A tryptophan beside a tyrosine, both in a loop, was the most distinctive feature of our site. It belonged to a DUF1223 domain-containing protein from Burkholderiaceae, and the binder was a nanobody.

Target sequence: MRPSSASALFAICISLCAASANAASGNTCSASSPAHRAALVELYTSEGCNSCPPADNWLGALDHARRTDTIVPLALHVDYWDNRAWKDRFAQAAFTTRQQQLTSAGSGHVVYTPEIFVGGKELRDWSSDASFESRIKQLNSETPLADIHIDGHPSAPGHIAFNASFTARKNLPDDVVAYAAVYENQLVSAVNGGENNGATLHHDRVVRQWIGPIRLTEGRAQLSGDYASDAMRFGVVAFVERGTNGEVLQVAELASCGG

Starting nanobody: EVQLVESGGGLVQAGGFLRLSCELRGSTLSNYTMAWFRQAPGKEREFVAGMLPLENYAEFVKGRFTISRDNAKSTVYLQMSSLKPEDTAIYFCARGDSSGSPGYEEDLAYWGRGTQVTVSS

Backbone model:
Amino acid sequence: MRPSSASALFAICISLCAASANAASGNTCSASSPAHRAALVELYTSEGCNSCPPADNWLGALDHARRTDTIVPLALHVDYWDNRAWKDRFAQAAFTTRQQQLTSAGSGHVVYTPEIFVGGKELRDWSSDASFESRIKQLNSETPLADIHIDGHPSAPGHIAFNASFTARKNLPDDVVAYAAVYENQLVSAVNGGENNGATLHHDRVVRQWIGPIRLTEGRAQLSGDYASDAMRFGVVAFVERGTNGEVLQVAELASCGG
Amino acid sequence: EVQLVESGGGLVQAGGFLRLSCELRGSTLSNYTMAWFRQAPGKEREFVAGMLPLENYAEFVKGRFTISRDNAKSTVYLQMSSLKPEDTAIYFCARGDSSGSPGYEEDLAYWGRGTQVTVSS
Repeated sequence: MRPSSASALFAICISLCAASANAASGNTCSASSPAHRAALVELYTSEGCNSCPPADNWLGALDHARRTDTIVPLALHVDYWDNRAWKDRFAQAAFTTRQQQLTSAGSGHVVYTPEIFVGGKELRDWSSDASFESRIKQLNSETPLADIHIDGHPSAPGHIAFNASFTARKNLPDDVVAYAAVYENQLVSAVNGGENNGATLHHDRVVRQWIGPIRLTEGRAQLSGDYASDAMRFGVVAFVERGTNGEVLQVAELASCGG
Repeated sequence: EVQLVESGGGLVQAGGFLRLSCELRGSTLSNYTMAWFRQAPGKEREFVAGMLPLENYAEFVKGRFTISRDNAKSTVYLQMSSLKPEDTAIYFCARGDSSGSPGYEEDLAYWGRGTQVTVSS
């Protein structure tokens, strides 16, 4: 008369459930790519280009709509408006090189500013709402070929360290490369040269750090970086593209990290 | 009034060289978008080369043609080498309204009358 020895085995299983509470840490930030193909919108621009401010403002308005799971805008300042007397402080030679690569891979023959690529393909009629929304709907109707995850955590005082992880789905092409970008919002620039000399320009989504390319090895890749912990000003974009033609296959954004 | 005046066209044998000039009158050249287009008989006008200010070339002329500008002379040049019979066309110079204008035909506000290039075999 005592079949009561079964009650001691259940107490050990309850202590294993307490370990899952650490996965809900509120000090880390994360974002994952959506279940549909997100649209990377790349604006190639310069503070030295007098036709560029309307496109800069258009790109900032896209960010205001908070469409991060459908549209991911970035502004990339090219260096070919620079001269001995004046430089665009946001210009990077890598952005000029990328613009040339995207143009040479596509049906376009001209590198210019303002120039807009959606999913790695030029959209000359970007100022037409109908044309833009049609391209976005087309991309967003497609199943992505990769999954992207971005983790952010505090590192140094006032800084966020991030890791972007890239995982191939089945049927991913073997020529895929990955990138990450740190962008800055709420920029105000007093321009003292070029065609906009004497203007005050406002920018959002300006790429400040450019990381990559790296190839996916065995269907995987990782990129890491660090940026200032100001969620109103800074964020991270990670994306994958075909190395041969620049077709953007998936995008993710970590827009709210820090504080 | 802004005017574009092309010159330097003519008859040349295949494999030869020509230098086309485009003088801008009534304005400074500055950093305006400048482009060369061509139109062969019975064909649509097509882009050849542009300066925006980065040099851009149609695939069929890469390595053979070079665009340049001289702001002091308000002149744009097209240096043509290794000319082929297929290069026979009227060559037009065009200018945008700004340095940021695309080099596509519909975005160029000012056009010259053109200069004839004929390449014999």

Nothing here was measured: structures and binding effects alike were computed. Numbering runs sequentially along each chain, with no antibody scheme. A script chose the edits, applying each to the best nanobody so far, the working design.

## Mutant 1: N56Q

N56Q, in CDR2, was predicted to strengthen binding and was kept. The starting nanobody could not be placed reliably, but now Q56 lay against target V110 and hydrogen-bonded to the backbone of target V111. Glutamine's extra methylene probably brought its amide within reach.

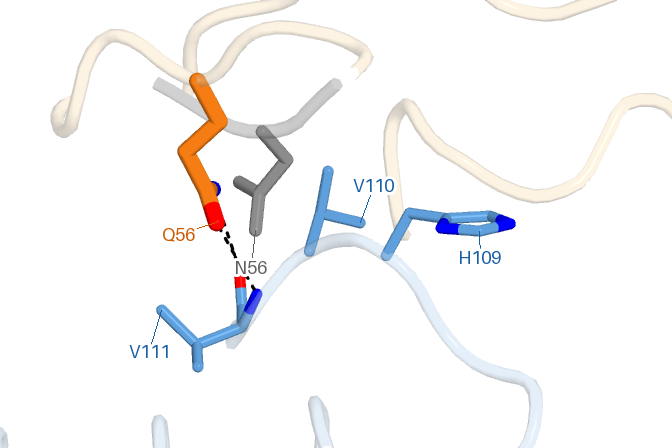
N56Q near target H109, V110 and V111, with the old side chain gray, the new one orange and target residues blue. Each close-up shows one of several predicted models, with close polar atoms joined by dashes; the text goes by what most predictions agree on, which may be fewer bonds.

## Mutant 2: Q56V + P102W

The calculation strongly disfavored Q56V + P102W, and the pair was dropped. Binder Q56 and CDR3's P102 had both rested on target V110; now no reliable arrangement emerged. Valine removed an amide and tryptophan added bulk, so either could have been responsible.

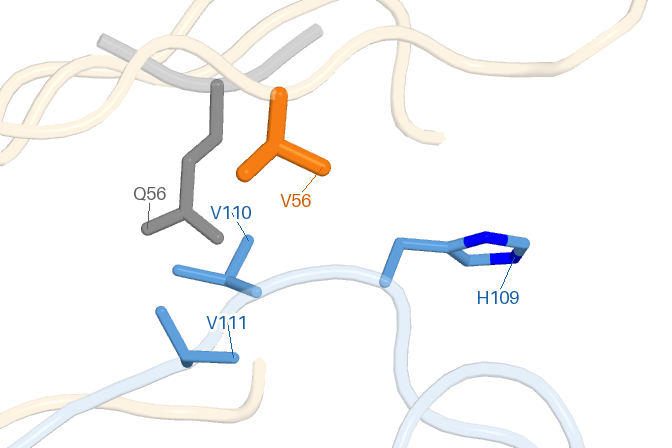
Q56V beside target H109, V110 and V111.

## Mutant 3: Y104K

Y104K, in CDR3, left predicted binding about the same, so tyrosine stayed. Lysine preserved the contact with target R124 but lost the hydrogen bond to target E122, suggesting that this bond was dispensable here.

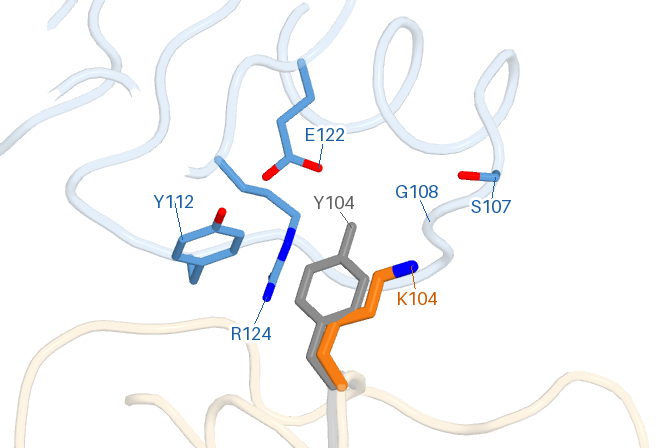
Y104K with target Y112, E122 and R124.

## Mutant 4: Q56W

Q56W was predicted to weaken binding greatly and was discarded. Where glutamine had engaged target V110 and the V111 backbone, tryptophan gave no dependable placement. Its large, rigid ring probably fitted poorly against this loop.

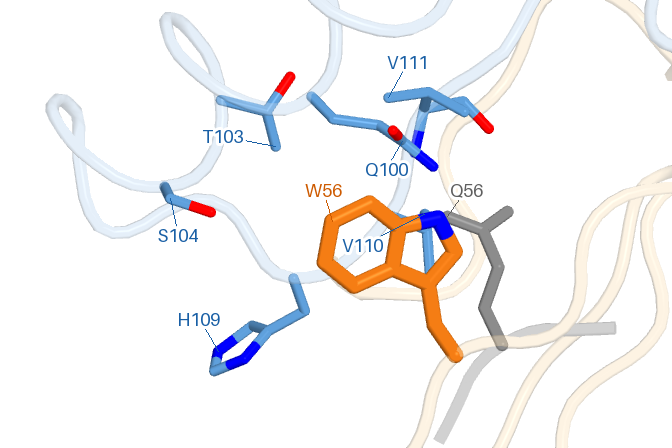
Q56W among target Q100, H109, V110 and V111.

## Mutant 5: Q56M

Q56M made little difference to the calculation, and glutamine remained. Methionine gave up the backbone hydrogen bond but touched target Q100, T103, H109 and V110. The nanobody shifted, bringing its L54 onto target Q100 and separating its N31 from target E195. Broader packing by a flexible side chain may have offset the lost bonds.

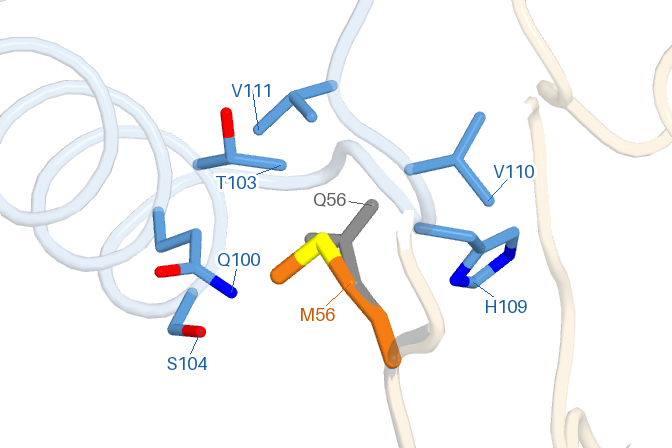
Q56M near target Q100, T103, H109 and V110, with the old binder overlaid on the new pose.

## Mutant 6: L54E + S99A

Together, L54E + S99A were heavily disfavored by the calculation and were set aside. CDR2's L54 had leaned on target Y80, while CDR3's S99 only grazed target S51, Y112, T113 and P114. The mutant had no convincing position on the target. Putting a charge against an aromatic ring was a plausible cause, but neither edit was tested alone.

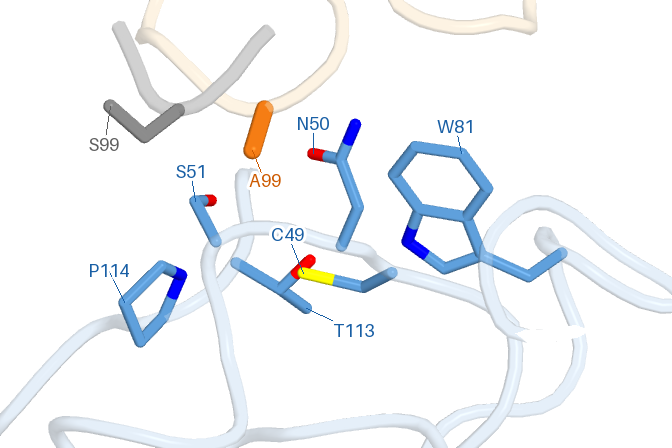
S99A near target S51, T113 and P114.

## Mutant 7: P53K

The calculation favored P53K, in CDR2, and it joined the working design. Like proline, lysine lay against target Y80 and W81. The nanobody shifted: its T33 met target V110, its F47 moved from target V110 to H109, its L54 reached target Q100, and its N31 left target E195.

Those same exchanges had accompanied Q56M without benefit. Perhaps lysine's long, positively charged side chain suited the rings, or removing proline freed the backbone.

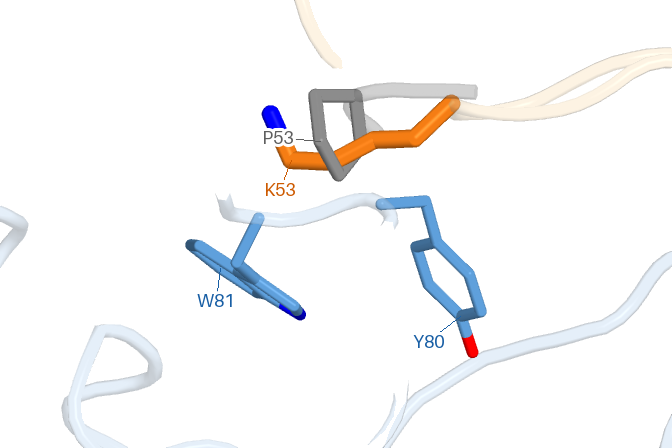
P53K beside target Y80 and W81.

## Mutant 8: T33I

Predicted binding was essentially unchanged by T33I, in CDR1, which was not adopted. Threonine had touched target V110, whereas isoleucine found no consistent partner. As the nanobody moved, its L54 and E55 lost target Q100, but its L52 gained target W81 and its Q56 regained the target V111 backbone. Gains and losses apparently balanced.

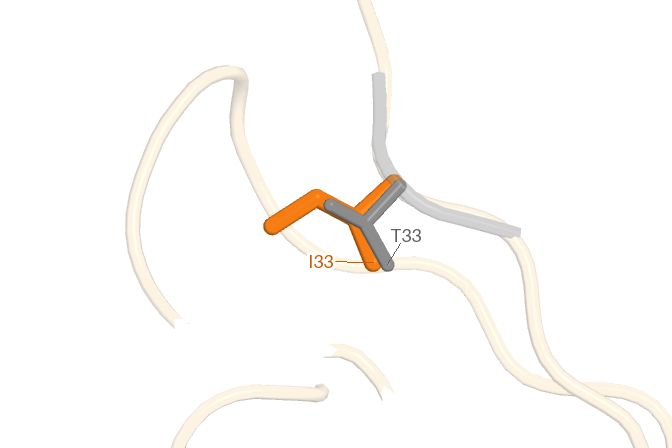
T33I, with the old binder overlaid on the new pose.

## Mutant 9: Y104F

Y104F was predicted to weaken binding sharply, so tyrosine stayed. It had contacted target S107, G108 and R124 and hydrogen-bonded to E122; without its hydroxyl, the complex became uncertain. Yet lysine had lost that bond harmlessly in an earlier design. The position may have needed a polar tip more than that particular partner.

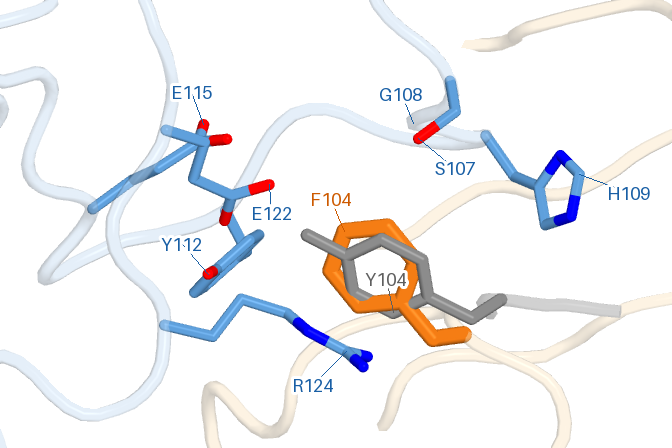
Y104F among target S107, G108, E122 and R124.

## Mutant 10: L52M + S101D

L52M + S101D was strongly favored by the calculation, and both edits were carried forward. In CDR2, leucine had only brushed target V110, V111 and Y112, while methionine settled against W81 and Y112. In CDR3, serine had lacked a regular partner, and aspartate just skimmed target V110, Y112 and R124.

Binder Q56 and P102 also gained hydrogen bonds to the target H109 backbone, while bonds to target Q100 and S104 disappeared. Methionine's fit against aromatic rings offered an explanation, though the pair shared the credit.

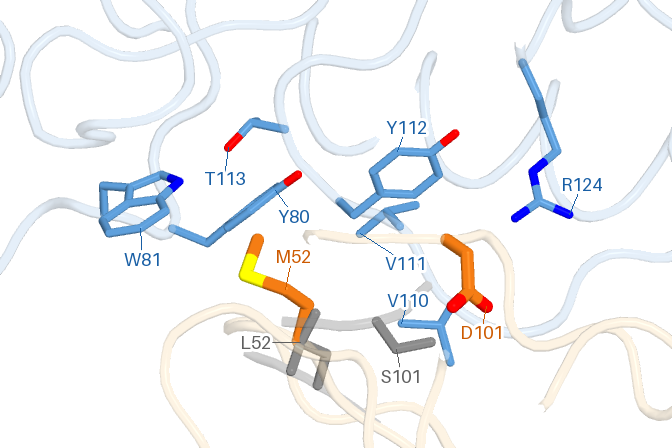
L52M + S101D with target W81, V110, Y112 and R124.

## Mutant 11: D101S + P102A

D101S + P102A was predicted to strengthen binding and became the working design. The restored serine, like aspartate, made only glancing contact. Alanine retained proline's backbone hydrogen bonds with target H109 and V110 but lost its packing against Y112 and R124. The contacts did not explain the gain, although a less constrained CDR3 might have paired more comfortably with the target backbone.

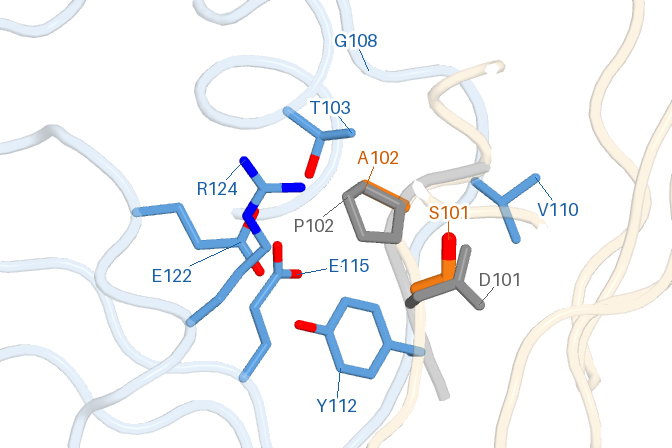
D101S + P102A near target V110, Y112 and R124.

## Mutant 12: G103E

With G103E, in CDR3, predicted binding weakened drastically, and glycine was retained. It had lightly touched target H109 and V110; glutamate left the nanobody without a trustworthy placement. This stretch may have required glycine's small size or unusual backbone freedom.

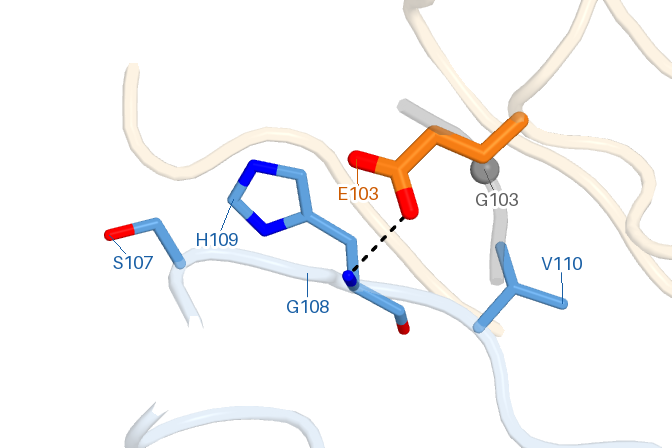
G103E beside target S107, G108, H109 and V110.

## Mutant 13: D107E

D107E, also in CDR3, was favored by the calculation and kept. Both acids lay against target R124 and formed a salt bridge with it. Glutamate's extra reach may have improved that geometry enough to outweigh its approach to the negatively charged target E122.

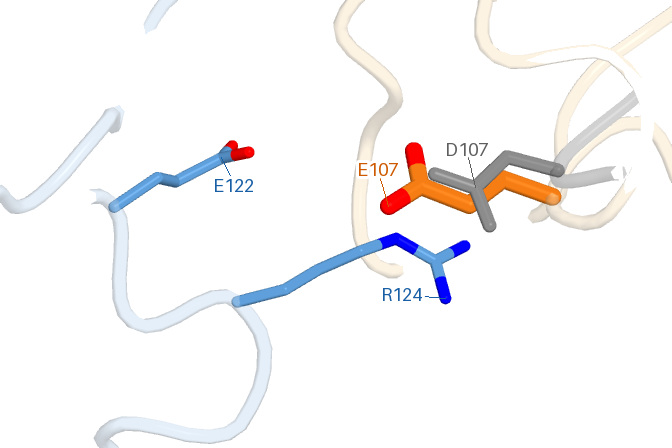
D107E with target E122 and R124.

## Mutant 14: G100E

The calculation disfavored G100E, so this CDR3 glycine remained. Its backbone had hydrogen-bonded to target R124. Glutamate instead rested on target Y112, as did binder A102, and binder D97 lost its salt bridge to target R124. The added packing apparently could not repay the lost polar contacts.

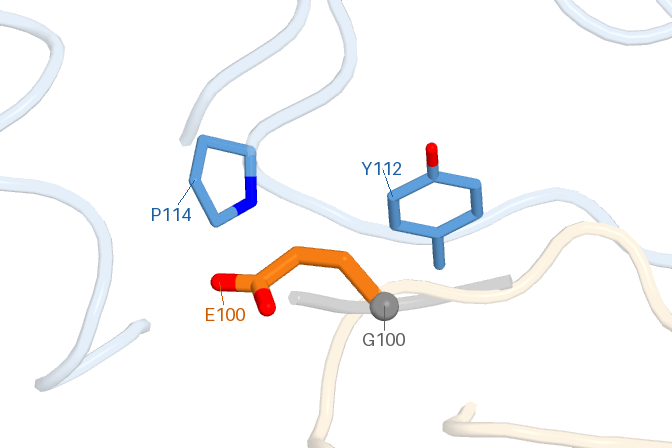
G100E near target Y112 and P114.

## Mutant 15: G50A

G50A, in CDR2, was predicted to weaken binding severely and was rejected. Both residues only grazed target V110, but binder Q56 lost its hydrogen bonds to the target H109 and V111 backbone, and binder M52 traded target Y112 for Y80. Despite new contacts in CDR3, one methyl group seemed enough to disturb the surrounding fit.

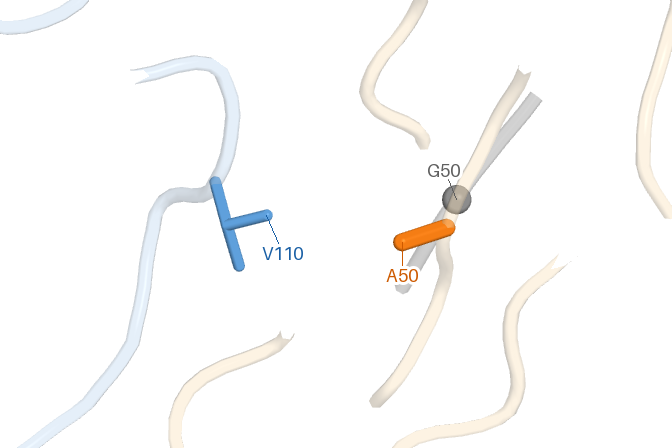
G50A beside target V110.

## What the predictions favored

The best design carried L52M + P53K + N56Q + P102A + D107E. It had a confidently modelled interface and was predicted to bind far better than the start.

Final nanobody: EVQLVESGGGLVQAGGFLRLSCELRGSTLSNYTMAWFRQAPGKEREFVAGMMKLEQYAEFVKGRFTISRDNAKSTVYLQMSSLKPEDTAIYFCARGDSSGSAGYEEELAYWGRGTQVTVSS

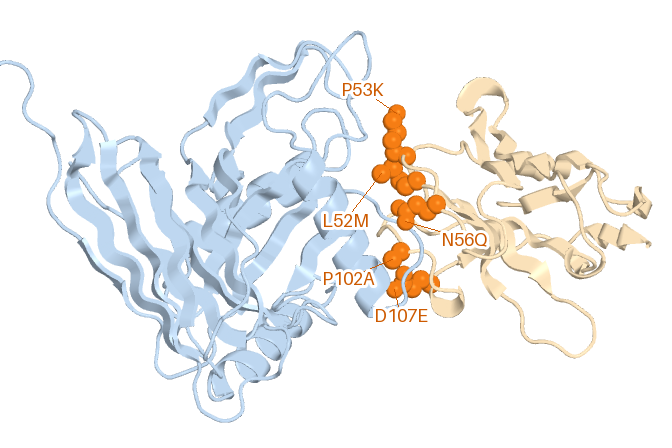
The final complex, with the target pale blue, the binder pale orange and side chains changed from the start as orange spheres.

The predictions favored gripping the target's H109 to V111 backbone with binder Q56 and the backbone of A102, while binder T33 and F47 covered target V110. Against the target's aromatic Y80, W81 and Y112, they favored flexible or aliphatic side chains: binder M52, K53 and L54. Target R124 was held by the binder's acidic D97 and E107 and its G100 backbone. Binder N31 added a hydrogen bond to target E195, and binder Y104 bonded to the backbone of target G106 and G108.

On the binder, the calculation argued against a bulky ring at 56, a side chain lacking a polar tip at 104, alanine in place of G50, and glutamate in place of G100 or G103. Valine at 56, tryptophan at 102, glutamate at 54 and alanine at 99 also warranted caution, though each was disfavored only as part of a pair.